# Fitting a minibinder to a charged helical surface

A protein surface rich in charged and polar side chains is awkward to bind, because each group the binder shields from water needs a new partner, while any nonpolar patches between them call for a close fit. That is the problem posed by this target, a four helix bundle suffix domain-containing protein from Prevotellaceae.

Target sequence: MNVLRRQPNWESLYFYQKSQVLYQLTFIFAKRYLKHGDRTIDQMVQAARSGKQNIVEGSADGVTSMEMEIKLMNVARSSIKELKEDYEDYLVSRQLKLWQKNHPRYARMIDFCKNHNKLEDYQPYFDKWNDEEMANIALSLCHFVDKMMTSYQQNLQKTFVEEGGIKERMTAARLGYRTNQKEEINRLQQENERLQKELEQLKNKKNN

Starting minibinder, 73 residues: QHMTPEEKREKAKQFREEVLELMKNNPEFFKGMTPEDFERKFQGAFDYFREQGVTDEEIAEFRKVFEEIAARQ

The predicted pose of the binder on its target:
């Protein structure tokens, strides 16, 4: 389980946590209500894990690392979109309701899925929910995971533009900010005093 | 929202080509990566490709490209 490289914050990412709930719910749903759903479950789990893995290993340097991370996350998001379609098709084929704003339980379902990220919050209900309920909960989780991944990708792209832009090049040289962790790690232990002195001279000399 | 199986397969093939090109253009991404790290990182994408009908031979191209990149490092 812990053989994977971890960033300090990836386990606290809410879309990662929700994707784990979605995985478990889908696994149970498929075993209980589908005869040949194992490939869909595996696809969803691996796509969600691929997204989280890209975050953990996205501390490689530069612009090119961000492009690869975003592309791999987009593959994972494609898997989530297919899972949404599978749940929608299940509901339609069984003449079950896709819950929307006019459904009496919709608001409570959305609120629950929005505010709960941990498997232990959902697990007590796995034995109580029927197929319609589980499918609608899964659809809500797909929505939140995709929305959160989209927001995260947009945030990465903003960081990339700022780092590659004029502000990043001028400010980073003077303030020592780098998104390239390899460079900072190598220099943090050895060059801290020299880097500070160079930065100070660069700032003070030009003012004079 | 519902794509045909053919449309899904064409999208998956497009993703495959885009990822292969990114790998070739971004060898620094793989610096210090073991084959086990590579397989784990790409596992979700490979599973997606298989589900959409991308062949094992087509997926194996990713491993060949990774090996070529690793050999140059």
């Amino acid at each position: 389980m812990n053989v994977l490289r971890r960033q300090p914050n990836w386990e606290s990412l809410y879309f990662y946590q929700k994707s784990q709930v979605l995985y478990q719910l889908t696994f149970i749903f498929a075993k209980r209500y589908l005869k040949h759903g194992d490939r869909t479950i595996d696809q969803m789990v691996q796509a969600a894990r691929s997204g989280k893995q890209n975050i953990v290993e996205g501390s490689a340097d530069g612009v090119t690392s961000m492009e690869m991370e975003i592309k791999l996350m987009n593959v994972a998001r494609s898997s989530i979109k297919e899972l949404k379609e599978d749940y929608e098709d299940y509901l339609v084929s069984r003449q079950l309701k896709l819950w929307q704003k006019n459904h009496p339980r919709y608001a409570r379902m959305i609120d629950f899925c929005k505010n709960h990220n941990k498997l232990e919050d959902y697990q007590p209900y796995f034995d109580k929910w029927n197929d319609e309920e589980m499918a609608n909960i899964a659809l809500s989780l797909c929505h939140f995971v995709d929305k959160m991944m989209t927001s995260y990708q947009q945030n990465l792209q903003k960081t990339f533009v700022e780092e590659g832009g004029i502000k990043e090049r001028m400010t980073a040289a003077r303030l020592g900010y780098r998104t390239n962790q390899k460079e900072e790690i190598n220099r943090l232990q050895q060059e801290n005093e020299r880097l500070q002195k160079e930065l100070e001279q660069l700032k003070n000399k030009k003012n004079n | 929202q519902h794509m045909t199986p053919e449309e899904k397969r064409e999208k998956a093939k497009q993703f495959r080509e885009e990822v292969l090109e990114l790998m070739k253009n971004n060898p620094e991404f793989f610096k210090g990566m073991t084959p086990e790290d590579f397989e784990r990182k790409f596992q979700g994408a490979f599973d997606y490709f298989r589900e959409q009908g991308v062949t094992d031979e087509e997926i194996a191209e990713f491993r060949k490209v990774f090996e070529e990149i690793a050999a140059r490092q």

All structures and binding outcomes here are computed, and none is measured. Each mutant is made from the best design so far and compared with it. Replacements are always in the binder, and target residues are labelled as such.

## The contacts of helix 1, helix 2 and the loops

The first mutant combines Leu22His and Lys41Gly. Leu22 in helix 1 rests against target Met68 and Lys71, and Lys41 in helix 2 lies against target Glu57. The modelled interaction gets much weaker, with no reliable placement of the binder. A polar ring may suit the methionine poorly, while glycine removes a side chain and can loosen a helix, so either could be responsible.

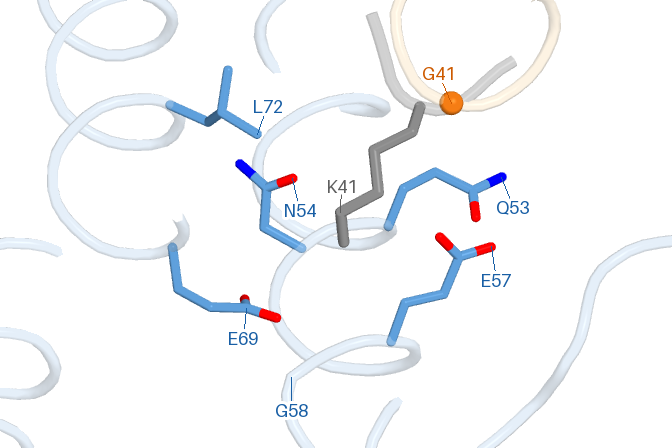
Lys41Gly overlaid on the earlier pose near target Glu57, with the old side chain gray, the new residue orange and target residues blue. Only one of the repeated predictions is pictured each time, with dashes for its possible hydrogen bonds; a bond that most other predictions lack is treated as absent in the text.

Next come His2Arg, Glu18Trp and Val19Gln. His2, in the N-terminal loop, touches target Glu85 and hydrogen-bonds to target Asp89. Glu18 and Val19 in helix 1 both contact target Lys71, with Glu18 forming a salt bridge. This mutant is a far poorer predicted binder, and its pose is uncertain. Losing the salt bridge is one plausible cause.

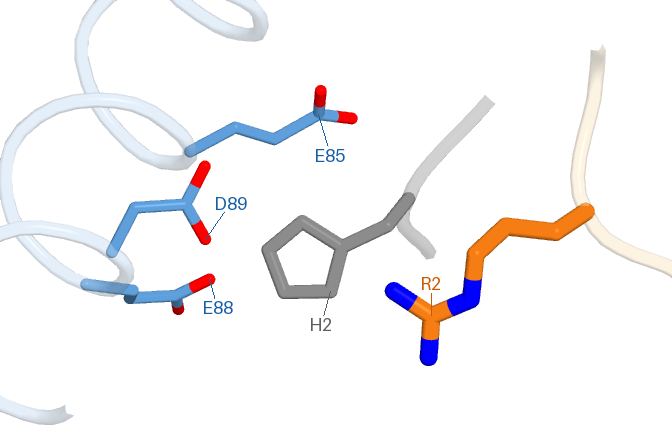
His2Arg overlaid on the earlier pose, beside target Glu85, Glu88 and Asp89.

Gln1Asn, Phe29Arg and Lys31Tyr all fall in loops. Gln1 grazes target Glu85, Phe29 covers target Ser65 and Met68, and Lys31 has no consistent partner. The combination scores below the starting design and yields no dependable pose. Trading an aromatic ring for a charge beside the methionine may contribute.

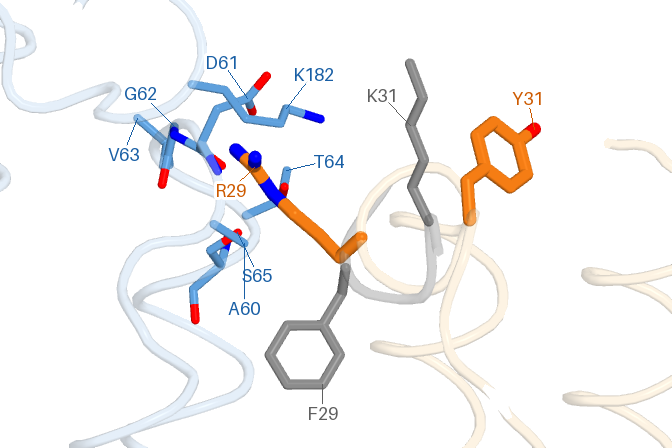
Phe29Arg and Lys31Tyr overlaid on the earlier pose, near target Val63, Thr64 and Ser65.

Lys41Leu changes only the residue lying against target Glu57. It is predicted to weaken binding, and the binder cannot be placed with confidence. Leucine offers hydrocarbon but no positive charge, which suggests that lysine's charge or reach matters near this glutamate.

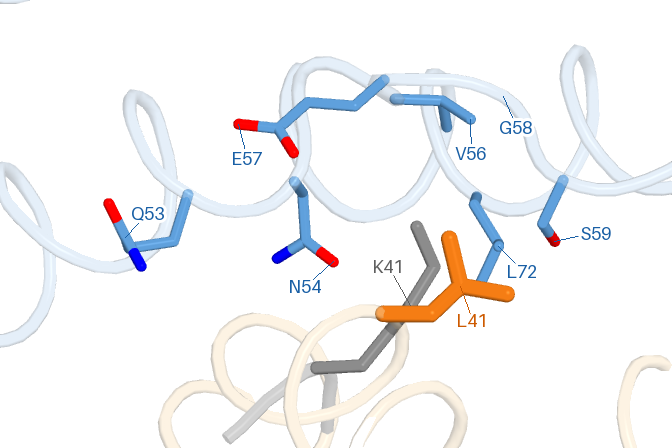
Lys41Leu with target Gln53, Asn54, Glu57 and Leu72.

Val19Glu is paired with Gln52Tyr. Val19 sits against target Lys71, and Gln52 in helix 2 hydrogen-bonds to target Glu82. The pair is expected to give a much weaker binder, and no clear pose emerges. Although glutamate near lysine looks attractive, valine may be meeting the hydrocarbon part of that side chain. Tyrosine could also be too bulky for position 52.

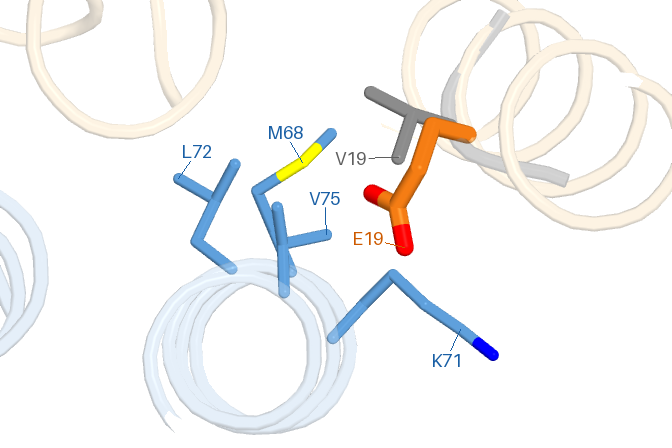
Val19Glu overlaid on the earlier pose, near target Met68 and Lys71.

Another mutant carries Gln1Ile, Lys8Ser and Ala45Met. Lys8 in helix 1 forms a salt bridge with target Glu85, which Gln1 only brushes, and Ala45 in helix 2 just reaches target Val75. It scores far below the starting design, without a trustworthy pose. Serine cannot keep the salt bridge, and methionine may crowd the alanine's space.

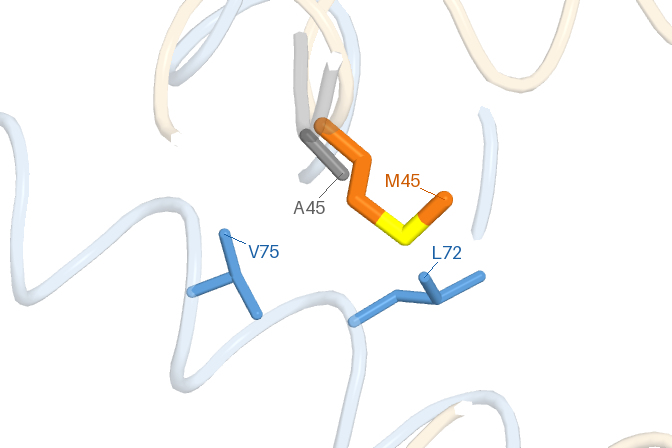
Ala45Met overlaid on the earlier pose, facing target Leu72 and Val75.

Lys41Ala, Phe42Leu and Ala45Phe rework one turn of helix 2. Here Lys41 meets target Glu57, Phe42 presses against target Met68 and Leu72, and Ala45 skims target Val75. Together they are predicted to weaken binding greatly. The new contacts are unresolved, but the lost charge and the redistributed bulk are both possible causes.

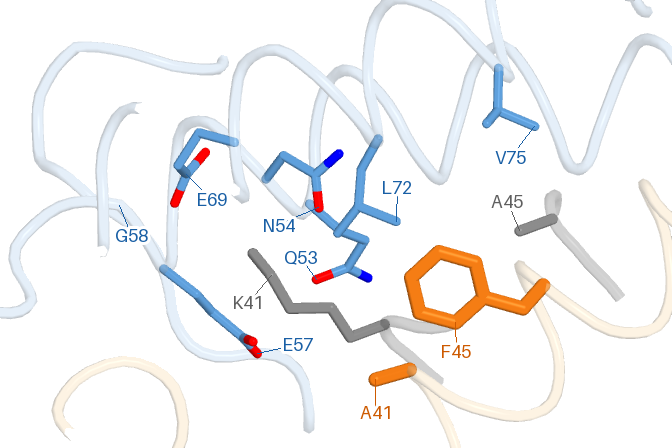
Lys41Ala and Ala45Phe overlaid on the earlier pose, with target Glu57, Leu72 and Val75.

Glu28Gly and Lys31Leu alter loop residues with no lasting target contact, and the accompanying Tyr48Leu removes a helix 2 ring that lies on target Val75 and Ser78. The result is a poorer predicted binder with an uncertain pose. Leucine may cover this partly polar patch less well, though the loop changes could matter too.

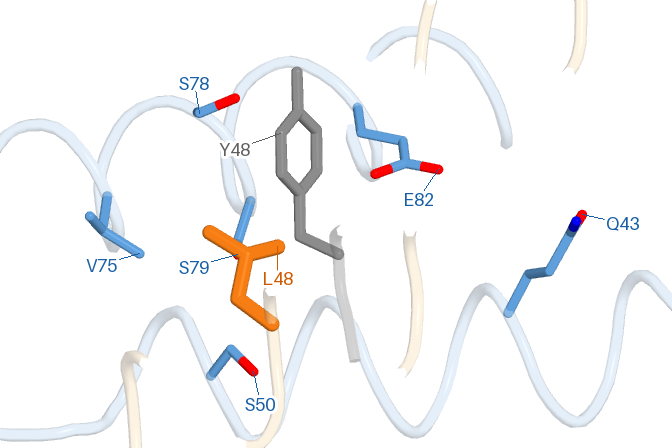
Tyr48Leu near target Val75, Ser78, Ser79 and Glu82.

Phe30Tyr, Arg40Ile and Lys41Ala are tried together. The loop residue Phe30 contacts target Met68, Arg40 lightly touches target Gln53 and Glu57, and Lys41 leans on that same glutamate. The modelled interaction gets far weaker, and no pose is convincing. Removing two positive charges near an acid is a reasonable suspect. The starting design remains the best so far.

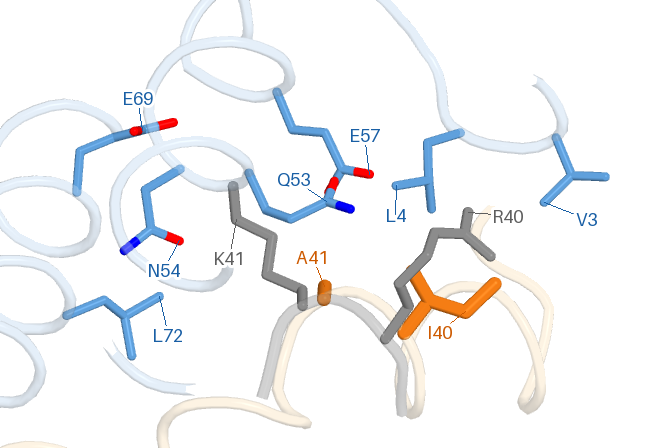
Lys41Ala and Arg40Ile overlaid on the earlier pose, near target Gln53 and Glu57.

## Around the target's serines, Glu82 and Glu85

Glu51Arg reverses the charge of a helix 2 residue that rests against target Gln43. This mutant is expected to be a much stronger binder and becomes the best design so far. Arg51 forms a salt bridge with target Glu82 and hydrogen-bonds to target Ser50, Ser79 and the backbone of Gln46. It also lies against target Gln46, Ala47 and Glu82, while elsewhere Phe30 loses contact with target Met68. The likely explanation is that arginine's long side chain delivers a positive charge and several hydrogen-bond donors to a cluster of oxygen atoms, where glutamate could supply neither.

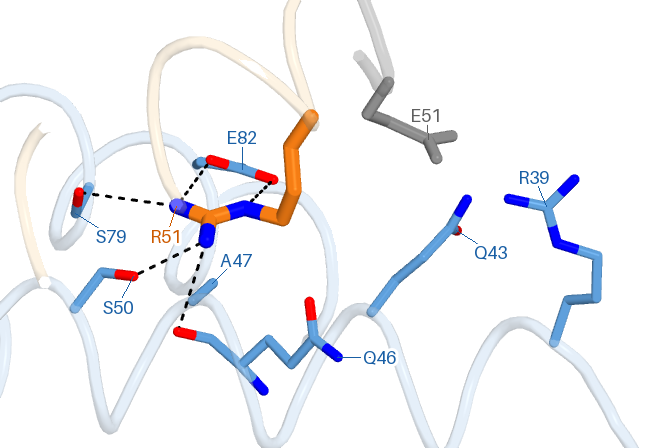
Glu51Arg among target Gln43, Gln46, Ser50, Ser79 and Glu82.

With Arg51 in place, His2Glu replaces the histidine that touches target Glu85 and hydrogen-bonds to target Asp89. It scores below the best design so far. Glu2 still meets target Glu85, but its charge now sits close to the target's Glu85, Glu88 and Asp89, making repulsion a likely cause. Elsewhere, Phe30 regains target Met68 and Phe15 loses target Lys71.

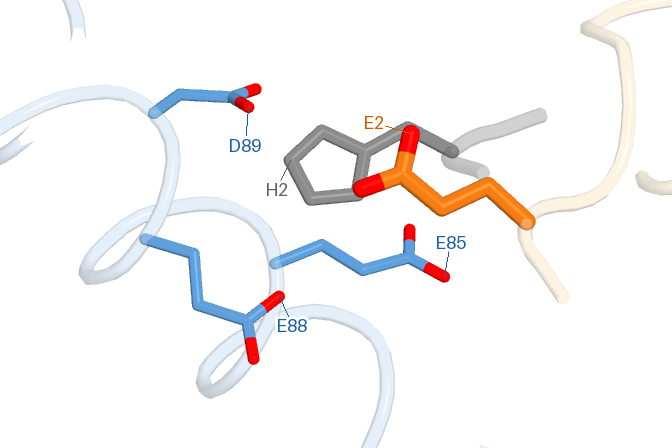
His2Glu beside target Glu85, Glu88 and Asp89.

Phe15Asn and Gln52Asn put an asparagine in each contacting helix. Phe15 lies across target Lys71, Asn74 and Val75, and Gln52 hydrogen-bonds to target Glu82. The modelled interaction gets stronger, so both are carried forward. Asn15 hydrogen-bonds to target Lys71, and Asn52 keeps the bond to target Glu82. Phe42 picks up contact with target Met68 as Leu22 loses it, and Arg51 gives up its packing against target Glu82. Small amides may fit these polar surroundings well, but neither replacement can be credited alone.

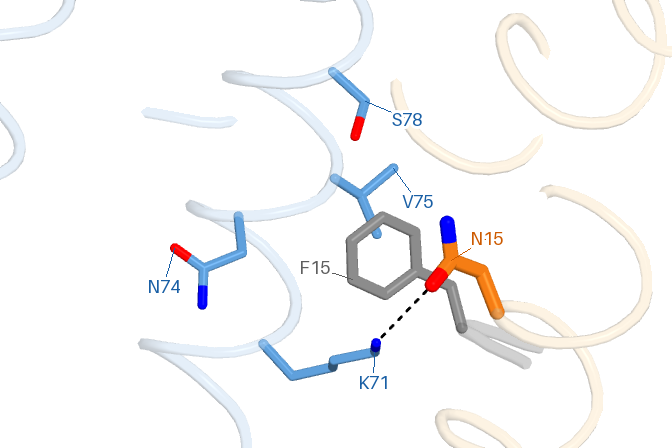
Phe15Asn with target Lys71, Asn74, Val75 and Ser78.

Lys8Arg, Gln43His and Tyr48Trp follow. Lys8 pairs with target Glu85, the binder's Gln43 in helix 2 grazes target Gln53, and Tyr48 covers target Val75 and Ser78. This is a poorer predicted binder than the best design so far. Yet Arg8 keeps the salt bridge and touches target Glu82, and His43 contacts and hydrogen-bonds to target Arg49. Trp48 retains tyrosine's partners, adds target Ser79 and hydrogen-bonds to target Glu82. These contacts do not explain the outcome.

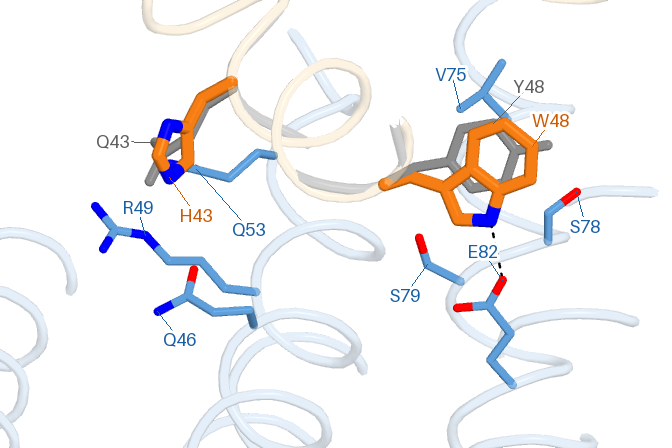
Tyr48Trp and Gln43His near target Arg49, Val75 and Glu82, with the old binder overlaid on the new pose.

## Helix 1 against target Glu67, Met68 and Lys71

Leu22Ala comes with Ala70Val and Arg72Lys. At this stage Leu22 contacts target Lys71, and the other two positions, in helix 3, have no regular target partner. The set is predicted to strengthen binding, and all three replacements are kept. Ala22 nestles against target Glu67, Met68 and Lys71, and Asn25 gains a hydrogen bond to target Glu67. Asn15 exchanges its bond to target Lys71 for one to target Ser78 and touches target Val75, while Phe42 loses target Leu72. A smaller residue may let helix 1 settle closer, although indirect effects from helix 3 cannot be excluded.

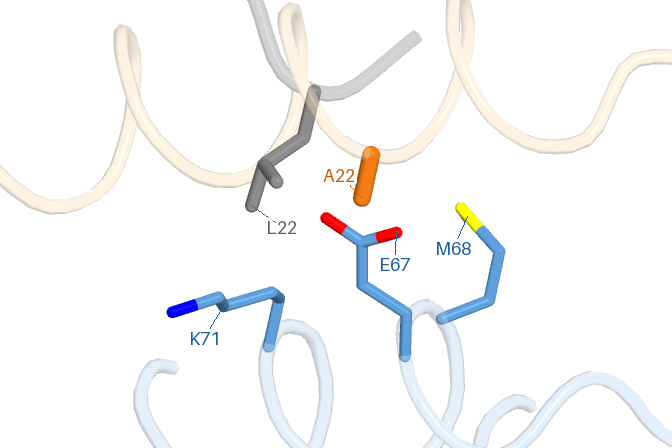
Leu22Ala facing target Glu67, Met68 and Lys71.

Ala22Arg and Lys41His replace the alanine against target Glu67, Met68 and Lys71 and the lysine against target Glu57. The mutant scores far below the best design so far and has no reliable pose. Arginine may be too large here or be repelled by target Lys71, and mostly neutral histidine may be a poor substitute for lysine.

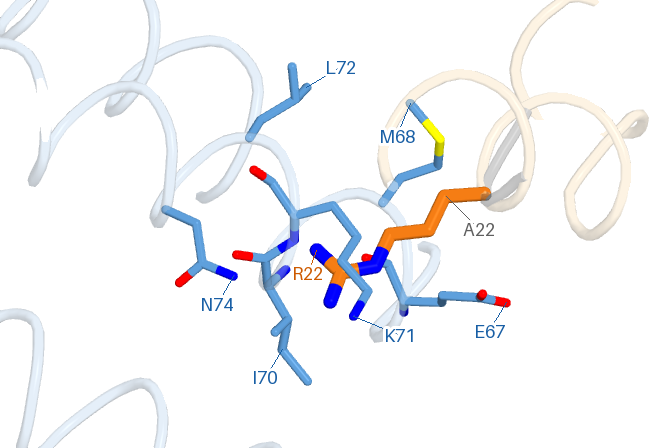
Ala22Arg overlaid on the earlier pose, near target Glu67, Met68 and Lys71.

Ala22Ile alone enlarges the side chain touching target Glu67, Met68 and Lys71. The modelled interaction gets weaker. Ile22 meets the same residues, but Met3 loses its contact with target Lys81 and its backbone hydrogen bond to target Glu85. Asn15 leaves target Val75 and bonds again to target Lys71, and Phe42 regains target Leu72. These distant changes suggest that branched bulk at position 22 shifts how the whole binder sits.

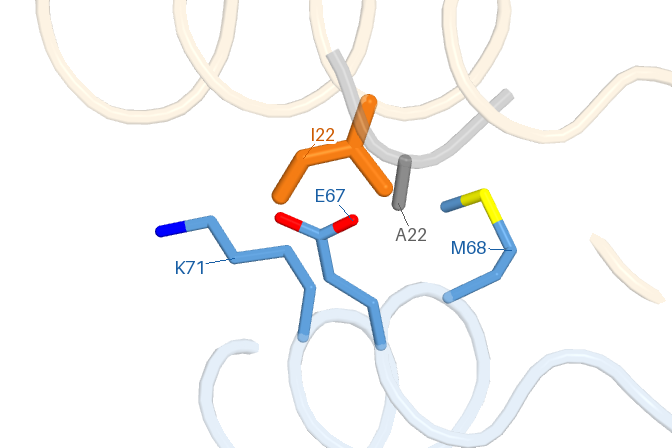
Ala22Ile with target Glu67, Met68 and Lys71.

## The interface as a whole

The best design overall carries Phe15Asn, Leu22Ala, Glu51Arg, Gln52Asn, Ala70Val and Arg72Lys. It is a far better predicted binder than the start, and its interface is modelled with confidence.

Final sequence: QHMTPEEKREKAKQNREEVLEAMKNNPEFFKGMTPEDFERKFQGAFDYFRRNGVTDEEIAEFRKVFEEIVAKQ

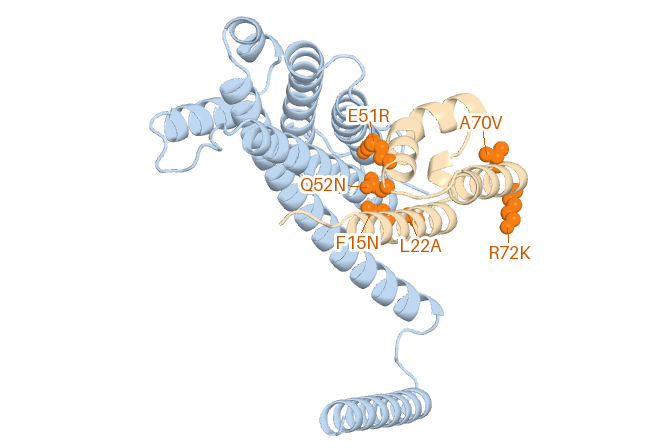
The final complex, with the target pale blue, the binder pale orange and side chains that differ from the start as orange spheres.

The predictions favor a binder that meets this target's acids and serines with positive charges and hydrogen-bond donors. Arg51 is the clearest case, linking target Glu82, Ser50 and Ser79. Single replacements also support lysine over leucine at position 41, beside target Glu57, and histidine over glutamate at position 2. Support for Asn15, Asn52 and the salt bridges of Lys8 and Glu18 is less direct, since it comes from combined replacements.

Around target Met68, Lys71 and Val75, the favored design uses nonpolar and aromatic side chains, namely Val19, Met23, Phe29, Phe30, Phe42 and Tyr48, with a small alanine at position 22. The predictions argue against bulk at position 22, an acid at position 2 or 51, and loss of the positive charge at position 41.